The target is an HTH arsR-type domain-containing protein from the Patescibacteria group.

Target sequence: METLGKILGNPARIKIMRLFLLNRGKGFKSKDIVQKSRVSSDSVRRELRLLASVNFIKKRSKAYPEWYFNSSFKYAEPFKDLLVRSDSLNKQKLLAHFRHVGRVKLLVVSGAFIKNDDSRVDLLIVGDKLKRGKIEKGIKKLEAEIGAELIYAVFDTKEFIYRLNMYDKLVRDILDYPHEVLVQVKELSTQALKKA

Starting minibinder sequence: GLTPEEKKFFKKLREQAKKFIEELKNAKPEEREKVFQRFLDVMENFSDYAYKNFNQGVKFIFFVRLFGLIGEFLLLYYELKEAD

Predicted starting complex, target first:
Amino acid sequence: METLGKILGNPARIKIMRLFLLNRGKGFKSKDIVQKSRVSSDSVRRELRLLASVNFIKKRSKAYPEWYFNSSFKYAEPFKDLLVRSDSLNKQKLLAHFRHVGRVKLLVVSGAFIKNDDSRVDLLIVGDKLKRGKIEKGIKKLEAEIGAELIYAVFDTKEFIYRLNMYDKLVRDILDYPHEVLVQVKELSTQALKKA
Amino acid sequence: GLTPEEKKFFKKLREQAKKFIEELKNAKPEEREKVFQRFLDVMENFSDYAYKNFNQGVKFIFFVRLFGLIGEFLLLYYELKEAD
Repeated sequence: METLGKILGNPARIKIMRLFLLNRGKGFKSKDIVQKSRVSSDSVRRELRLLASVNFIKKRSKAYPEWYFNSSFKYAEPFKDLLVRSDSLNKQKLLAHFRHVGRVKLLVVSGAFIKNDDSRVDLLIVGDKLKRGKIEKGIKKLEAEIGAELIYAVFDTKEFIYRLNMYDKLVRDILDYPHEVLVQVKELSTQALKKA
Repeated sequence: GLTPEEKKFFKKLREQAKKFIEELKNAKPEEREKVFQRFLDVMENFSDYAYKNFNQGVKFIFFVRLFGLIGEFLLLYYELKEAD
């Protein structure tokens, strides 16, 4: 997100593009865009003109103008994947929030990070000597970057293995659904997890 | 119109984007992320120069052209990723 904002000129533009990509089929007045994006009125006016000039959005009515995402926009899916789905999945940036929280042995992302509607948990952290306060701080920072609340689980290694062996629903909801593993030690390998 | 310096800048931009598209086409699946990151790094350099040195009208032209080049690169990246 930050890099693409620098390339495309400013973060305000990225916020407005996300609004339209997430709300295809909806029309917005300039005032709605100001309110929902928290971008200044002057900036919104400039950005709407610019985005229309590249056919990202269209204007619906001259008398009561609404702006809407152009359904014929050629690059819709690539931009959505880059700006909405994968921005939060920069592994180095995500892992930086949890650098000094203890001995992290397994870190798994799902839900909001991979756009999986079926997942009930967005983040799983398993390890030893985990500092819950520091983990919470990292979660809060990550929530601010994503713009959404995260549902997460934190387990000591023993507790995680116990839950895995007992077919704990929370653990299964993460591991049996689409997910991505960012940290994994050999003792918690994919093979070991499937056998448990 | 664009000055000769500005025309040279946009020619370099177009040439670099074409180069990266070819690199992406020829890259192994495991190398595509590196090509993508290098593309973004180079585009950031062009963007930084343009926004620091060009007047408002030329910045507008730059955005329109950059937006299309990024779009074409991303479309190819997405299509190759789905094929694998």

All structures and binding outcomes here are computed predictions, not measurements.

## Round 1: positions 63 and 64

In the binder's third helix, Phe63 to Glu and Val64 to Phe are together predicted to be harmless, with no clear gain. Glu63 gives up the ring's contacts with target Leu8 and Val54 but forms a salt bridge with Arg13, while the larger Phe64 reaches target Ser53. These gains and losses may cancel, and the starting design remains the running best.

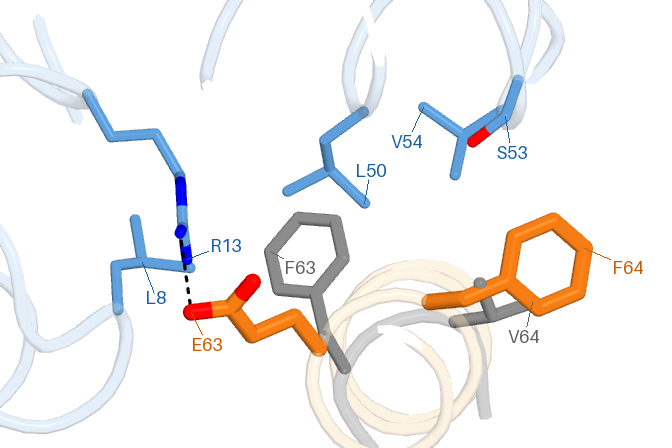
Phe63 to Glu and Val64 to Phe (old side chains gray, new ones orange) near target Leu8, Arg13, Ser53 and Val54 (blue). The close-ups each come from a single predicted structure, whose polar contacts are dashed; the description keeps to bonds found in a majority of the models.

## Round 2: positions 64, 72 and 74

Val64 to Leu, Glu72 to Met and Leu74 to Phe are predicted to weaken binding greatly and are dropped. In the running best, Val64 touches target Val54, Glu72 makes a salt bridge to target Lys74 and a hydrogen bond to Tyr75, and Leu74 rests against target Pro78, Phe79 and Leu82. Lost charge or added bulk could be responsible, but the variant cannot be placed reliably.

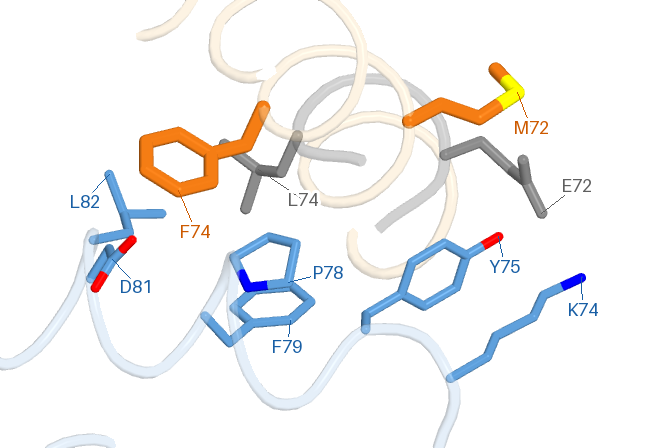
Leu74 to Phe and Glu72 to Met, with target Lys74, Tyr75, Pro78 and Leu82.

## Round 3: positions 63 and 67

The variant with Phe63 to Gln and Phe67 to Trp underperforms in silico and is set aside. The two original rings cover a largely hydrophobic patch that includes target Leu50, Val54, Phe73 and Phe79. Glutamine may be too polar or tryptophan too large, though the new binding geometry is uncertain.

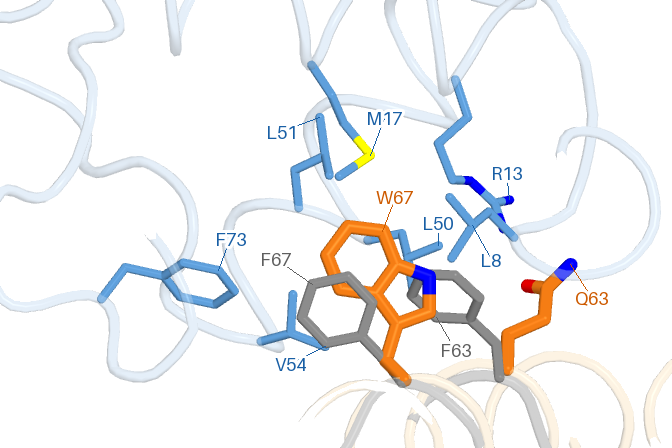
Phe67 to Trp and Phe63 to Gln, with target Met17, Leu50, Val54 and Phe73.

## Round 4: positions 51, 67 and 72

Combining Tyr51 to Gln, Phe67 to Trp and Glu72 to Leu is computed to be unfavorable. The set removes a second-helix ring that lies against target Gly9, enlarges position 67 again and takes away the acid paired with target Lys74. No dependable model of the complex separates these effects, and the running best stands.

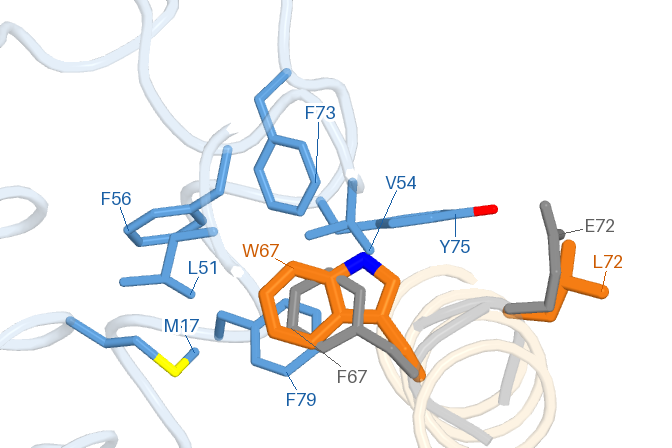
Phe67 to Trp and Glu72 to Leu, with target Phe73, Tyr75 and Phe79.

## Round 5: positions 44, 67 and 72

Glu44 to Asp, Phe67 to Met and Glu72 to Val are predicted to be very harmful, and none is kept. Glu44 lies along target Lys6 and Ile7, which a shorter aspartate may struggle to reach. Position 67 loses its ring, and valine cannot make the polar bonds of Glu72. The resulting contacts are unresolved.

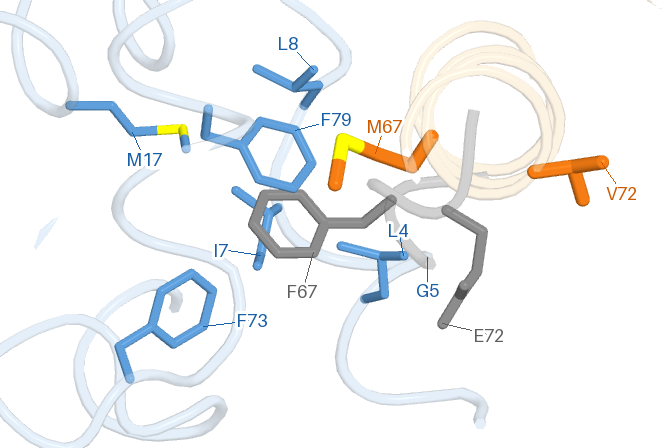
Phe67 to Met and Glu72 to Val, with target Met17, Phe73 and Phe79.

## Round 6: positions 72 and 74

With Glu72 to Gln and Leu74 to Asn, the design underperforms badly in silico and is discarded. Glutamine can form hydrogen bonds but no salt bridge to target Lys74, and polar asparagine seems a poor partner for target Pro78, Phe79 and Leu82. Without a trustworthy pose, both explanations are tentative.

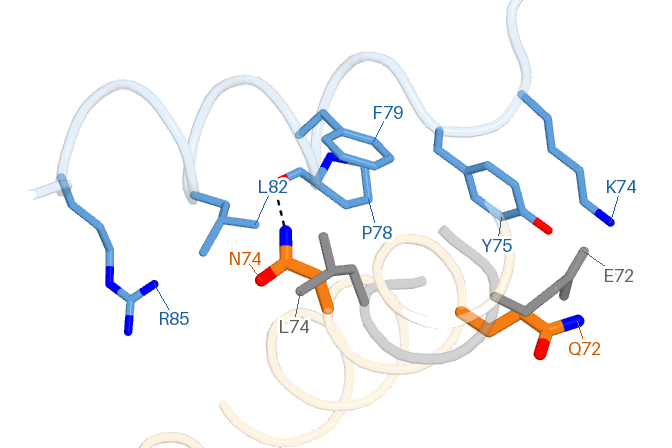
Leu74 to Asn and Glu72 to Gln, with target Lys74, Pro78, Phe79 and Leu82.

## Round 7: positions 67 and 70

Phe67 to Ile and Ile70 to Leu are predicted to strengthen binding greatly, and both enter the running best. Ile67 keeps target Phe73 and Phe79 while drawing back from Met17 and Val54, and Leu70 still meets target Phe79.

On the second helix, binder Ser47 loses a hydrogen bond to the backbone of target Lys6, but binder Tyr51 gains hydrogen bonds to target Arg13 and the Leu8 backbone. A smaller residue at 67 may let the helices settle differently against the target.

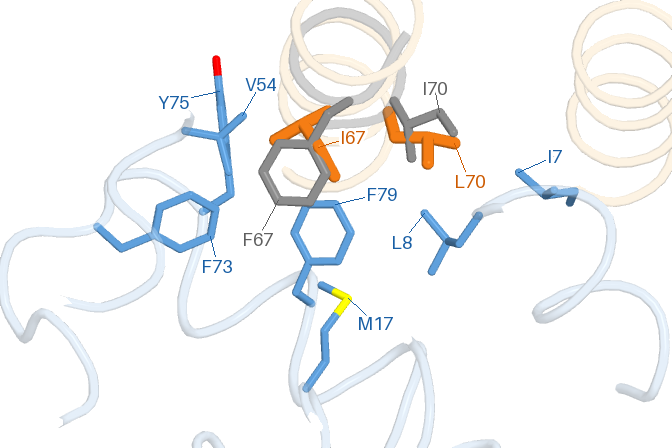
Phe67 to Ile and Ile70 to Leu, with target Met17, Val54, Phe73 and Phe79.

## Round 8: positions 72, 75 and 78

Glu72 to Asp, Leu75 to Glu and Tyr78 to Phe are computed to be about neutral and are not carried forward. Asp72 loses the salt bridge but keeps the hydrogen bond to target Tyr75, suggesting that the bridge is dispensable here. Glu75 retains target Pro78 but not Tyr75, and Phe78 trades target Pro78 for Leu82.

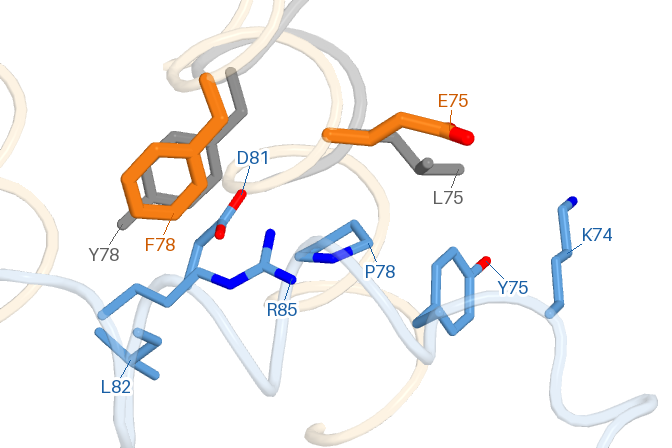
Tyr78 to Phe and Leu75 to Glu, with target Tyr75, Pro78, Asp81 and Leu82.

## Round 9: positions 44 and 60

Predicted binding hardly changes with Glu44 to Ser and Phe60 to His, so the running best stays. The short Ser44 loses a salt bridge to target Lys6 and only grazes that residue and Ile7. His60 remains against target Leu50 and adds a hydrogen bond to Ser53, which may compensate.

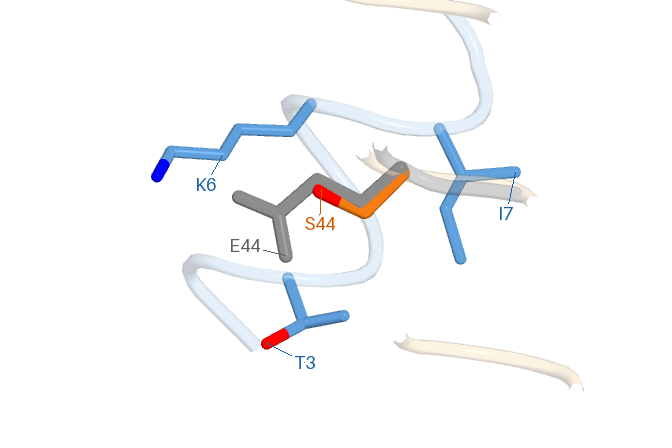
Glu44 to Ser, with target Thr3, Lys6 and Ile7.

## Round 10: positions 37, 71 and 78

Gln37 to Leu, Gly71 to Met and Tyr78 to Trp are computed to be highly unfavorable and are dropped. Beforehand, Gln37 has no stable target contact, Gly71 just brushes target Tyr75 and Phe79, and Tyr78 lies on target Pro78 and Asp81. There may be no room for methionine at 71, but the variant's placement is too uncertain to tell.

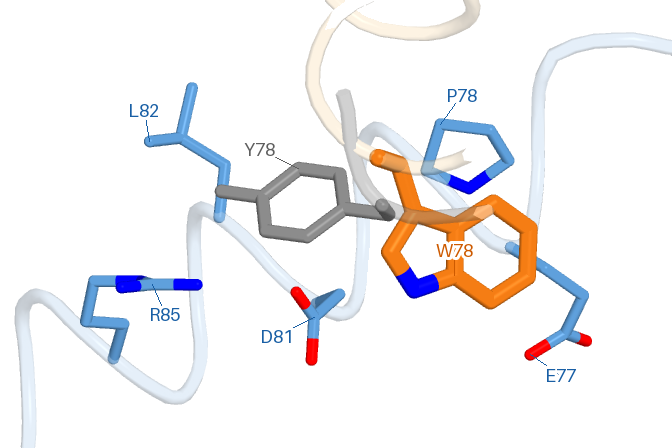
Tyr78 to Trp, with target Glu77, Pro78 and Asp81.

## Round 11: positions 14 and 67

Arg14 to Lys with the reversion Ile67 to Phe is predicted to weaken binding, and neither is kept. The ring regains target Met17 and Val54, yet binder Tyr51 loses its packing against target Leu8, and binder Phe63 leaves target Leu51. Position 14, on the first helix, makes no lasting target contact in either form, so the larger residue at 67 is the likelier cause.

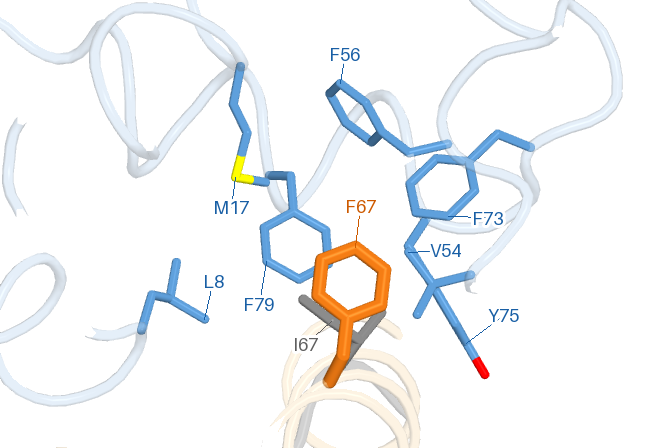
Ile67 to Phe, with target Met17, Val54, Phe73 and Phe79.

## Round 12: positions 47, 63 and 72

The combination of Ser47 to Phe, Phe63 to Glu and Glu72 to Met underperforms by a wide margin in silico and is discarded. Phe47 loses the serine's hydrogen bond to the target Ile7 backbone, and its bulk may explain why binder Tyr51 leaves target Leu8 and Gly9. Glu63 pairs with target Arg13 but gives up Leu51 and Val54, while Met72 touches target Tyr75 without the former polar bonds.

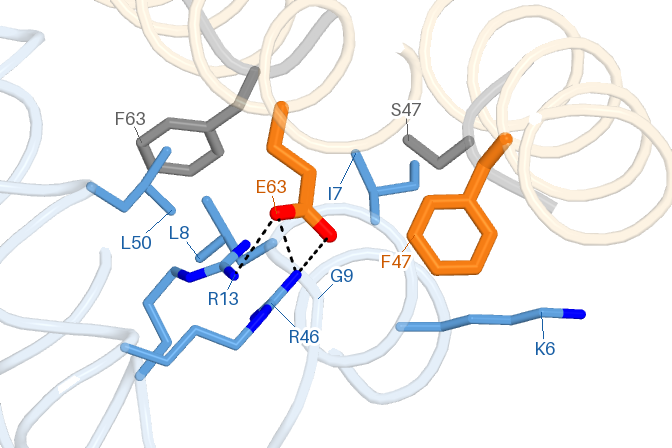
Phe63 to Glu and Ser47 to Phe, with target Ile7, Gly9, Arg13 and Leu50.

## Round 13: positions 48, 60 and 78

Asp48 to Glu, Phe60 to Asp and Tyr78 to Met are predicted to be helpful, and all join the running best. The longer Glu48 just reaches target Lys6, Asp60 keeps target Leu50 but releases Ser53, and flexible Met78 adds target Glu77 to Pro78 and Asp81. Better charge matching or fit may contribute, but these modest changes single out no cause.

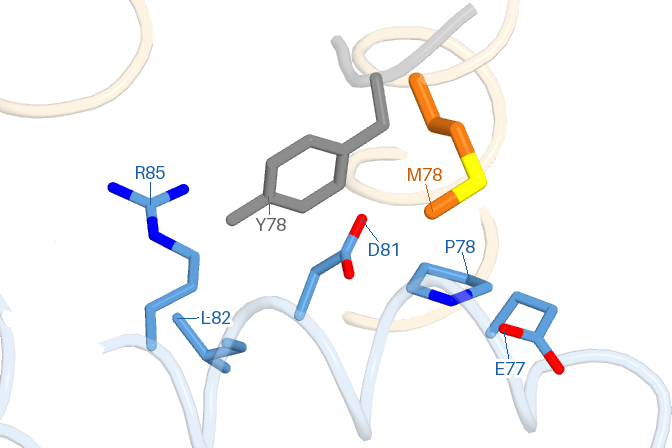
Tyr78 to Met, with target Glu77, Pro78 and Asp81.

## Round 14: positions 67 and 75

Ile67 to Glu and Leu75 to Lys are predicted to weaken binding sharply, leaving the running best unchanged. Ile67 sits among target Val54, Phe73 and Phe79, and Leu75 touches target Pro78. No reliable pose emerges, but burying a carboxylate among hydrophobic side chains would probably be costly.

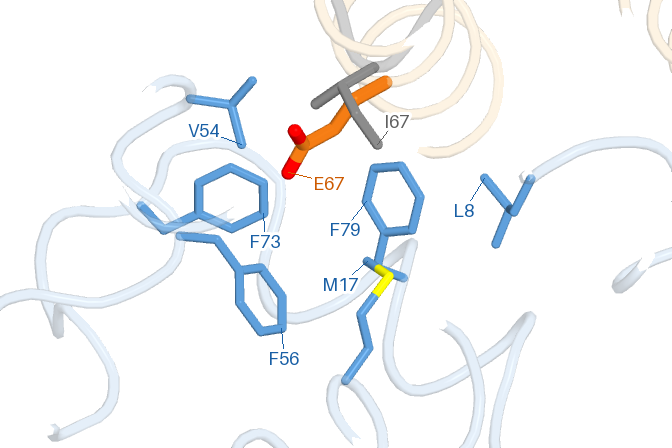
Ile67 to Glu, laid onto the earlier design's pose, with target Val54, Phe73 and Phe79.

## Round 15: positions 64 and 65

The variant with Val64 to Ala and Arg65 to Leu outperforms the running best in silico and replaces it. Ala64 only skims target Val54, which valine contacts more fully, and neither residue at 65 steadily engages the target. Binder Met78 also loses target Asp81. The contacts do not explain the gain, although alanine's greater helix propensity could play a part.

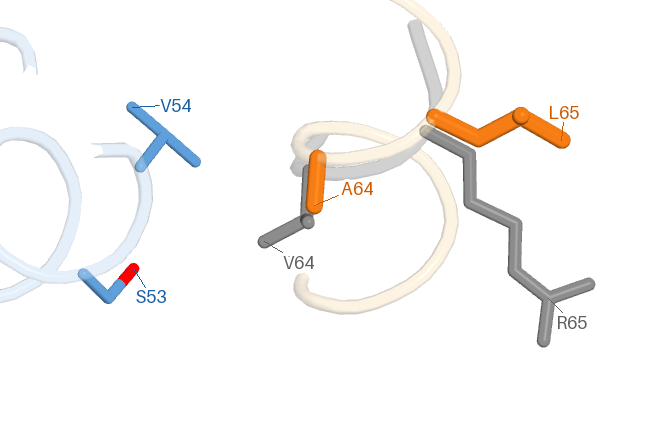
Val64 to Ala and Arg65 to Leu, with target Ser53 and Val54.

## Round 16: positions 66 and 68

Leu66 to Val and Gly68 to Leu make little difference in silico and are not adopted. Val66 keeps target Ile7 but loses Leu8, while Leu68 reaches target Val54. Binder Tyr51 also loses its hold on target Leu8, as binder Phe63 picks up target Ile7 and Leu8. The packing appears simply to be redistributed.

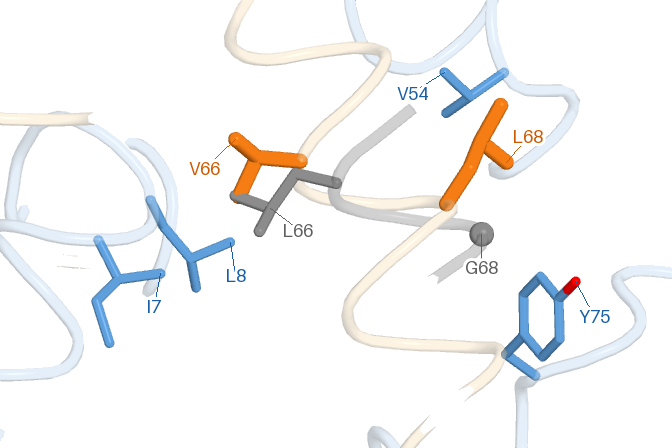
Leu66 to Val and Gly68 to Leu, with target Ile7, Leu8 and Val54.

## Round 17: positions 71 and 72

Pairing Gly71 to Leu with Glu72 to Trp is computed to be strongly unfavorable, and the running best holds. Gly71 lies close to target Tyr75, Pro78 and Phe79, where leucine may cause crowding, and tryptophan removes the acid that bonds to target Lys74 and Tyr75. The modelled complex is too uncertain to distinguish these causes.

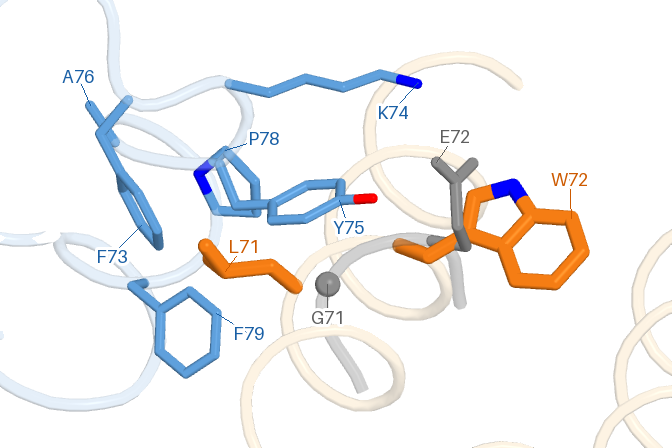
Gly71 to Leu and Glu72 to Trp, laid onto the earlier design's pose, with target Lys74, Tyr75, Pro78 and Phe79.

## What the predictions favor

The overall best design comes from round 15 and is predicted to bind far better than the start. It carries Glu48, Asp60, Ala64, Leu65, Ile67, Leu70 and Met78.

Final sequence: GLTPEEKKFFKKLREQAKKFIEELKNAKPEEREKVFQRFLDVMENFSEYAYKNFNQGVKDIFFALLIGLLGEFLLLYMELKEAD

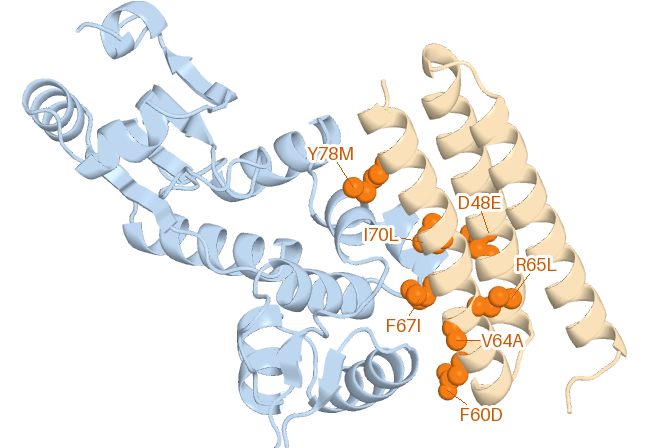
The final complex, with the target pale blue, the binder pale orange and side chains that differ from the start as orange spheres.

The predictions favor a hydrophobic face on the binder's third helix. Phe63 covers target Leu50, Leu51 and Val54, and Leu66 meets target Ile7 and Leu8. Medium-sized aliphatic residues at 67 and 70 fit against target Phe79, while Leu74, Leu75 and Met78 gather around target Pro78.

Polar contacts flank this face. The small Ser47 and aromatic Tyr51 hydrogen-bond to the target backbone at Ile7 and Leu8, and an acid at 72 bonds to target Tyr75. Binder positions 44, 60 and 64 appear more tolerant.

The predictions disfavor aromatic or acidic residues at binder position 67, bulk at 47 or 71, asparagine or phenylalanine at 74, and loss of the acid at 72. Each of these preferences is inferred from substitutions made in combination.